Target, a type II toxin-antitoxin system RelE/ParE family toxin from Pseudomonadota: MGKPVKFWGSSQRDVTAFPENAKRIAGHELYLVQQGLDPTDWKAVATVGAGVYEIRVRDEESRGIFRIMYVAKFEDAIHVLHCFQKKTKATAQTDIDLAKERYSDVVAYVQAERAAMRKEKK

Starting design, a 90-residue minibinder: SREEEYEVLSEYLAKRRGLRGLPVSEENNAEVASWLWLMVFEARSPEQLRRYAERVYEDLERALREGRSPEEVIRLAEEVIEDFKEELRQ

Predicted complex (target, then binder):
């Protein structure tokens, strides 16, 4: 099995609200990332943070366009930052800002976990 | 919890990749994983998720022992997901 997945903020609830086929595609792509592979369709989102990428989902059944922003460079997990339906060609600044906030939370969490693990190694 | 639900999915995927004789290709793994992820997204409790994930594993193991085709294996997993959806409607 590949890396575990951790959802931040409302990201799991948000992807759960995707149409069923879009959720299944999201699951397919998350599995690829868990195995250390690239998603089928992706883009780097460096404005959110170093190592942040987005999975790009086009759901033919709903005709919707969706995005899943994640970071996989940390050894502990795949961290899913933000899942949303794209309403315009440009990603809204509110989506970028939310993902940035959650990226900061991930970094803090990972540093805290590393510090705790060093103390617990006996 | 959501972490527990992920743990059930991870354990199932690890066992599936370890099964001998099953026609395990990356496409087949990804398709089954997409259905398991759907259950992760939709499950109302970790116990519900574990129950249905274990059914998928048991059906796949049985299908392996019976020499069933990859297409039949995928159809069995689809049947589990349909039962899961029906329980959600209740």
């Amino acid at each position: 099995m590949g890396k575990p997945v951790k959802f931040w903020g409302s990201s799991q609830r948000d992807v759960t609200a995707f149409p069923e086929n879009a959720k299944r595609i999201a699951g397919h792509e998350l599995y690829l990332v868990q195995q250390g592979l690239d998603p089928t369709d992706w883009k780097a989102v460096a404005t959110v943070g170093a190592g942040v990428y987005e999975i790009r989902v086009r759901d033919e059944e709903s005709r919707g366009i969706f995005r899943i922003m994640y970071v996989a460079k940390f050894e502990d997990a795949i961290h899913v930052l933000h899942c949303f339906q794209k309403k315009t060609k440009a990603t809204a600044q509110t989506d970028i800002d939310l993902a940035k906030e959650r990226y900061s939370d991930v970094v803090a969490y990972v540093q805290a976990e590393r510090a705790a693990m060093r103390k617990e190694k006996k | 919890s959501r972490e527990e639900e992920y743990e059930v999915l991870s354990e199932y995927l690890a066992k599936r990749r370890g099964l001998r004789g099953l026609p395990v290709s990356e496409e087949n793994n990804a398709e089954v994983a997409s259905w398991l992820w759907l259950m992760v997204f939709e499950a109302r409790s970790p116990e519900q998720l574990r129950r249905y994930a274990e059914r998928v594993y048991e059906d796949l193991e049985r299908a392996l022992r019976e020499g069933r085709s990859p297409e039949e294996v995928i159809r069995l997993a689809e049947e589990v997901i349909e039962d899961f959806k029906e329980e959600l409607r209740q």

The site is mostly helical, running from target Gln12 through Glu20, Lys23 and Arg24 to His28, Tyr31 and Gln34, with Val5 and Phe7 contributed by a strand. The binder lays helix 2 along this surface, with support from helices 1 and 4. All structures and effects on binding described here come from computational prediction, and none from laboratory measurement.

## Variant 1: V40L

Binder Val40, on helix 2, only grazes target Gln12. Basically, V40L leaves predicted binding where it is. Leucine also just brushes Gln12, so a slightly longer aliphatic side chain seems to add nothing. The starting sequence remains the working design.

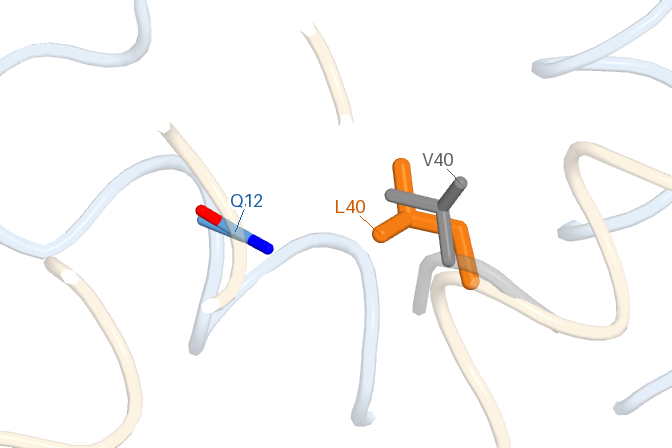
V40L beside target Gln12, with the old side chain gray, the new one orange and target residues blue. Dashes in these pictures mark polar contacts in a single prediction; the discussion ignores those that don't recur across predictions.

## Variant 2: S34G

Binder Ser34, on helix 2, rests against target Arg24 and His28. Relative to the working design, S34G makes the modelled interaction stronger. Glycine lightly touches target Arg24, Gly27 and His28, and binder Glu27 gains a hydrogen bond to His28. Removing the side chain may let the helices settle closer. S34G is kept.

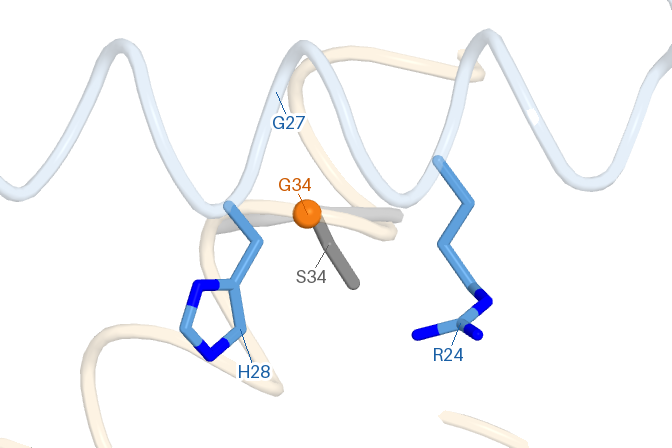
S34G with target Arg24, Gly27 and His28.

## Variant 3: E31L

Binder Glu31, on helix 2, makes marginal contact with target His28. Judged against the working design, E31L confers diminished predicted binding. Leucine grazes target Arg24 instead, while binder Glu27 loses its hydrogen bond to His28 and binder Phe41 its contact with target Phe7. This position at the polar rim probably suits a polar side chain. Glu31 stays.

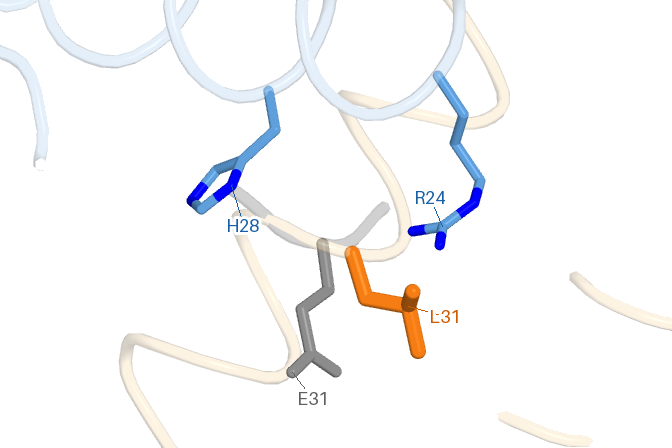
E31L with target Arg24 and His28.

## Variant 4: R16V

Binder Arg16, on helix 1, has no persistent contact with the target. Were the binder to take on R16V, the expected result would be improved binding. Valine makes no lasting contact either, but neighboring binder Arg17 now leans on target Gln35. The benefit is presumably indirect, perhaps through the positioning of that neighbor. R16V is carried forward.

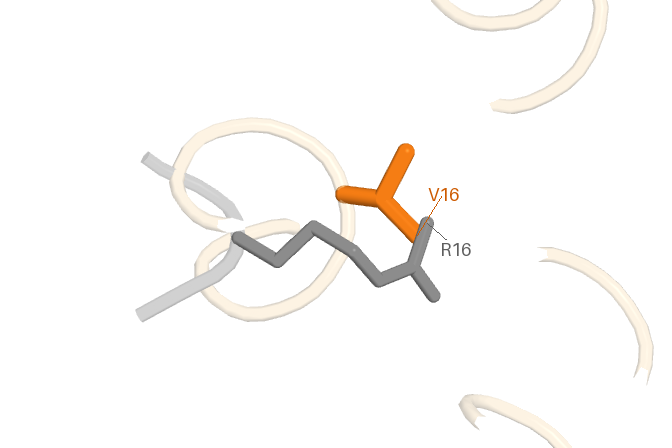
R16V, with no target residue near enough to draw.

## Variant 5: A33V

Binder Ala33, on helix 2, sits against target Tyr31. A33V pushes predicted binding sharply downward. The binder can no longer be placed reliably on the target, so there are no new contacts to read. Most likely the space fits little more than a methyl group. Ala33 stays.

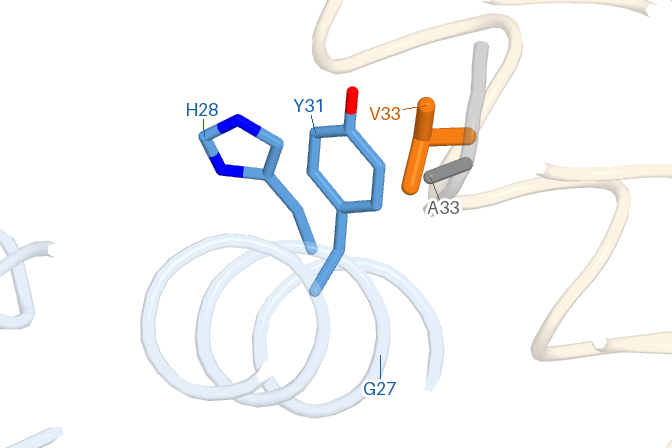
A33V with target Gly27, His28 and Tyr31.

## Variant 6: R17F

Binder Arg17, on helix 1, hydrogen-bonds to target Tyr31 and Gln35 and lies against the latter. Relative to the working design, R17F makes the computed interaction much weaker. Phenylalanine contacts Tyr31 but cannot form those bonds, and binder Leu13 and Phe41 lose their contacts with target Tyr31 and Phe7, respectively. The position appears to need a polar group. R17F is dropped.

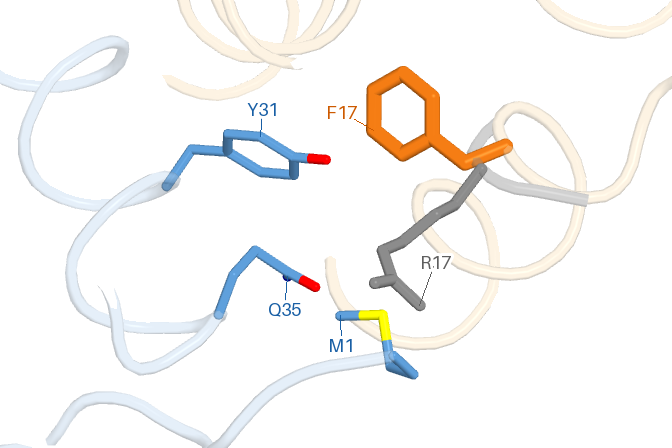
R17F with target Met1, Tyr31 and Gln35.

## Variant 7: E26L

Binder Glu26, on helix 2, hydrogen-bonds to target Tyr31 and touches both it and target Leu37. Judged against the working design, E26L confers greatly diminished predicted binding. Leucine meets target Leu32 and Leu37 but leaves Tyr31, and binder Arg17 no longer rests on target Gln35. The hydrophobic contact apparently cannot make up for disturbing this polar neighborhood. Glu26 stays.

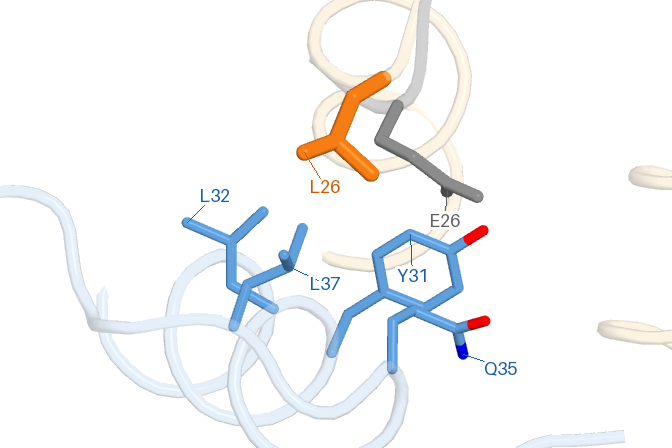
E26L with target Tyr31, Leu32, Gln35 and Leu37.

## Variant 8: W35Y

Binder Trp35, on helix 2, lies against target Arg24. Were the binder to take on W35Y, modelled binding would improve. Tyrosine keeps the same partner, and either aromatic ring is a reasonable match for arginine, so the contacts do not explain the gain. W35Y joins the working design.

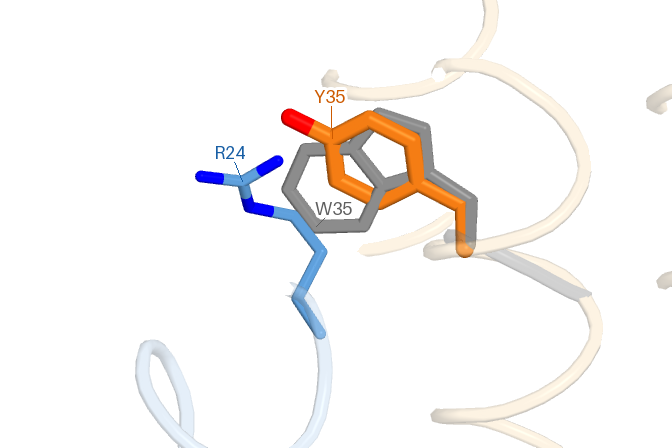
W35Y with target Arg24.

## Variant 9: N29L

Binder Asn29, on helix 2, contacts target Tyr31. Basically, N29L pushes predicted binding upward. Leucine only skims Tyr31, binder Glu26 loses its hydrogen bond and packing with that residue, and binder Arg2 leaves target Gln12. These losses do not account for the gain, which may reflect leucine's greater preference for helices. They also suggest that the value of Glu26 goes beyond its hydrogen bond. N29L is kept.

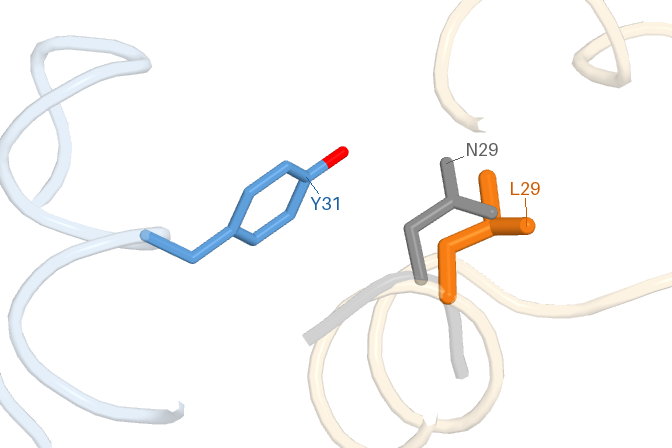
N29L with target Tyr31.

## Variant 10: L29W

Binder Leu29 is now in light contact with target Tyr31. Relative to the working design, L29W makes the predicted interaction far weaker. Tryptophan presses against Tyr31, binder Arg17 and Glu26 gain hydrogen bonds to it, and Glu26 also reaches target Leu37. The added contacts do not explain the loss, though the large ring may be hard to accommodate. Leu29 stays.

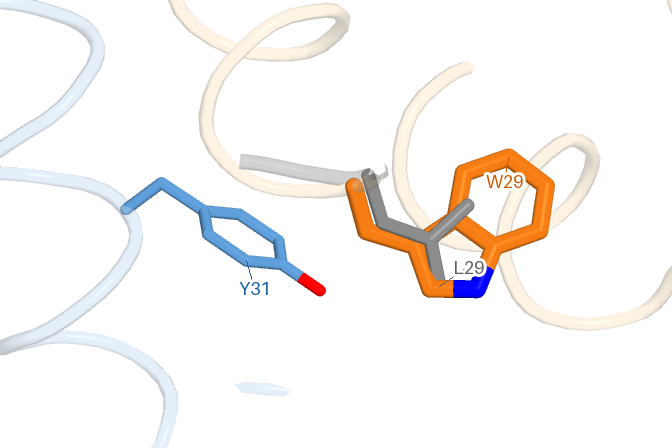
L29W with target Tyr31.

## Variant 11: R17N

In the working design, binder Arg17 lies against target Met1, Tyr31 and Gln35. Judged against that design, R17N confers essentially no change in computed binding. Asparagine gives up the packing but hydrogen-bonds to Tyr31, which may compensate in a way that phenylalanine cannot. Arg17 is retained.

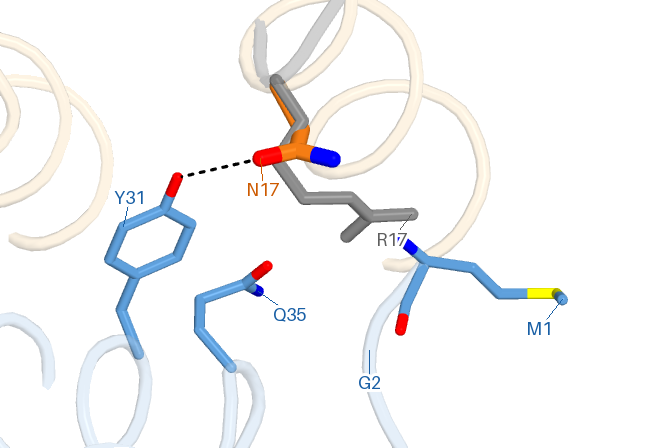
R17N with target Met1, Gly2, Tyr31 and Gln35.

## Variant 12: E31Q

Binder Glu31 still just reaches target His28. Were the binder to take on E31Q, no real change in binding would be expected. Glutamine keeps the same faint contact. Set beside E31L, this suggests that polarity matters more here than negative charge. E31Q is not adopted.

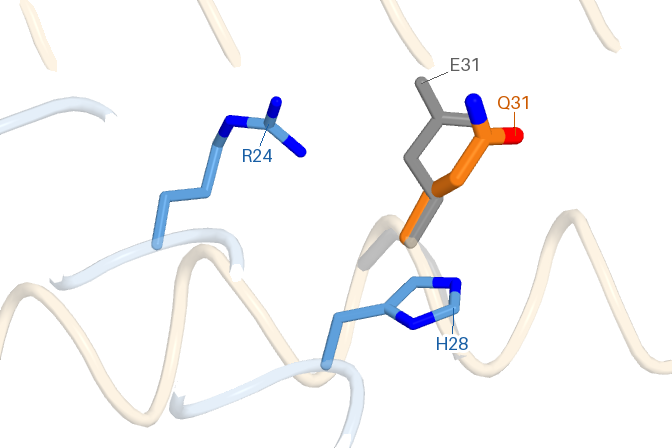
E31Q with target Arg24 and His28.

## Variant 13: A33Y

Binder Ala33 remains seated against target Tyr31. A33Y drives modelled binding steeply downward. The new ring still contacts Tyr31, and binder Glu26 regains its hydrogen bond there, but binder Tyr6 loses packing with target Gln12. As with valine, the likely trouble is excess bulk where the helices meet closely. Ala33 stays.

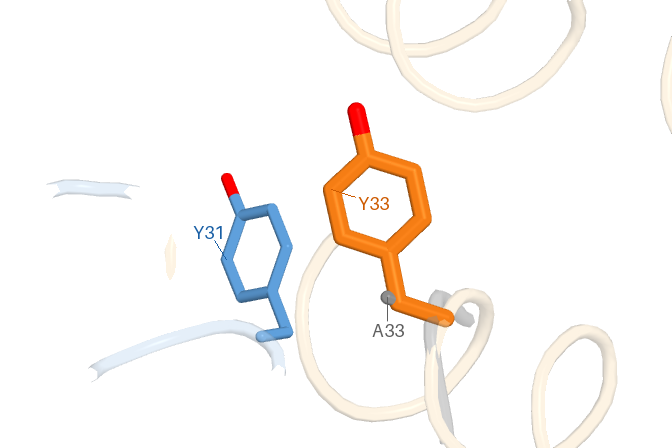
A33Y with target Tyr31.

## Variant 14: V40Y

Binder Val40 has no consistent target contact at this stage. Relative to the working design, V40Y makes the predicted interaction stronger. Tyrosine lies against target Gln12 and hydrogen-bonds to it. Binder Tyr6 meanwhile trades its contacts with target Phe7 and Gln12 for a hydrogen bond to the backbone of target Val5. Reach and a polar tip probably give tyrosine what valine and leucine lack. V40Y is carried forward.

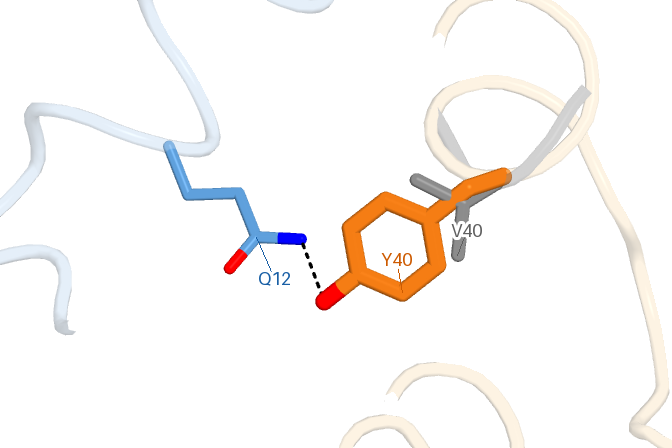
V40Y with target Gln12.

## Variant 15: R17H

Binder Arg17 now hydrogen-bonds to target Gln35. Judged against the working design, R17H leaves computed binding about level. Histidine bonds to both target Tyr31 and Gln35, so a ring seems acceptable here provided it can form hydrogen bonds. Arg17 is retained.

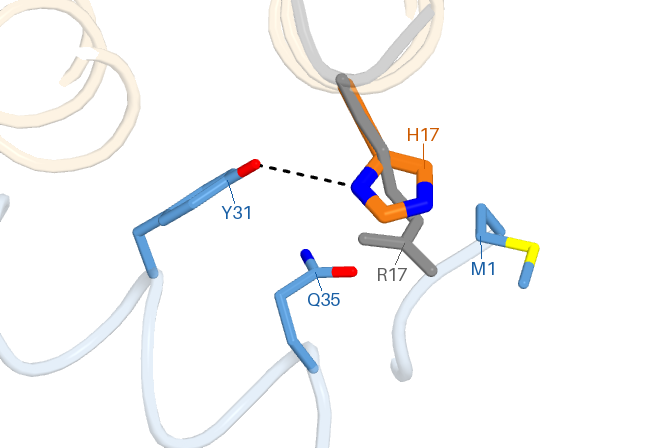
R17H with target Met1, Tyr31 and Gln35.

## Variant 16: A30G

Binder Ala30, on helix 2, nestles among target His28, Tyr31 and Leu32. Were the binder to take on A30G, predicted binding would stay much the same. Glycine only brushes His28 and Tyr31. Binder Glu26 leaves target Leu37 and binder Glu27 loses its bond to His28, while binder Phe41 gains contact with target Thr16. A small shift in seating may offset the losses. Ala30 stays.

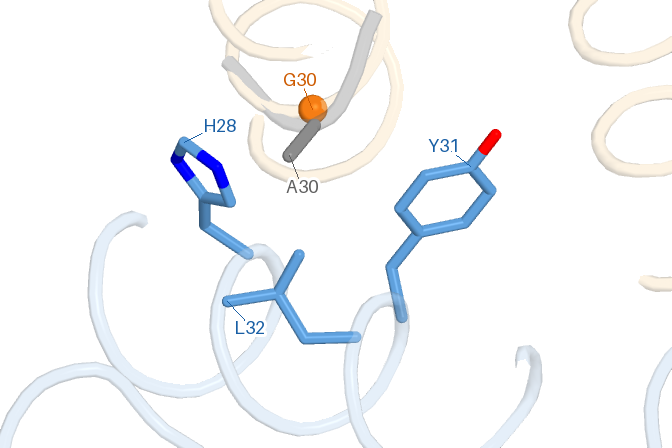
A30G with target His28, Tyr31 and Leu32.

## Variant 17: K85L

Binder Lys85, on helix 4, lies along target Glu20 and forms a salt bridge with it. Basically, K85L moves modelled binding neither way. Leucine keeps the contact without the charge pairing. Binder Glu42 loses packing with target Lys23 but also no longer sits near the like charge of Glu20, so the effects may cancel. Lys85 is retained.

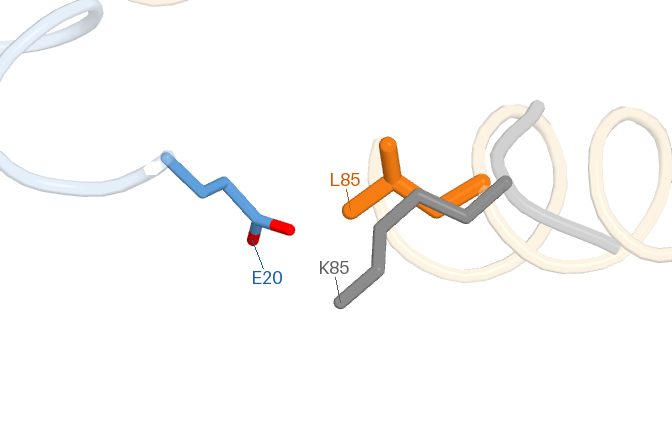
K85L with target Glu20.

## Final design

The best design overall carries R16V/N29L/S34G/W35Y/V40Y. It is predicted to bind far better than the start, and its interface is modelled with confidence.

Final sequence: SREEEYEVLSEYLAKVRGLRGLPVSEENLAEVAGYLWLMYFEARSPEQLRRYAERVYEDLERALREGRSPEEVIRLAEEVIEDFKEELRQ

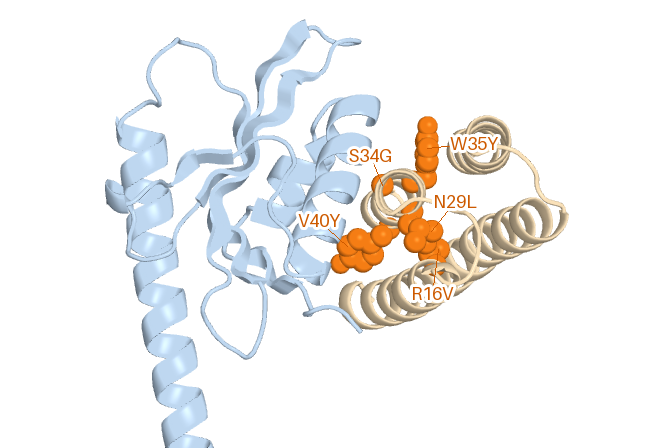
The whole final complex, with the target pale blue, the binder pale orange and the side chains that differ from the start as orange spheres.

## What this target wants

The predictions favor an interface carried by binder helix 2. Its Trp37 covers target Val5, Phe7, Gly27 and Leu30 and hydrogen-bonds to Gln34. Binder Leu38 lies along target Glu20, Lys23 and Arg24, binder Phe41 meets target Phe7, Val15 and Lys23, and binder Glu42 forms a salt bridge with Lys23. No variant replaces these residues, so their importance is inferred from contacts alone.

Where the helices meet, small binder residues are favored: alanine at 33, glycine at 34 and either at 30. Leucine does best of the residues tried at 29. Tyrosine is preferred at 35, facing target Arg24, and at 40, where it can hydrogen-bond to target Gln12. Valine at 16 seems to help indirectly.

Around the rim, the predictions favor polar binder residues: glutamate at 26, glutamate or glutamine at 31, and arginine, asparagine or histidine at 17. The salt bridge from position 85 appears dispensable. The replacements to avoid are purely hydrophobic side chains at 17, 26 and 31, anything bulkier than alanine at 33, and tryptophan at 29, even when they add contacts.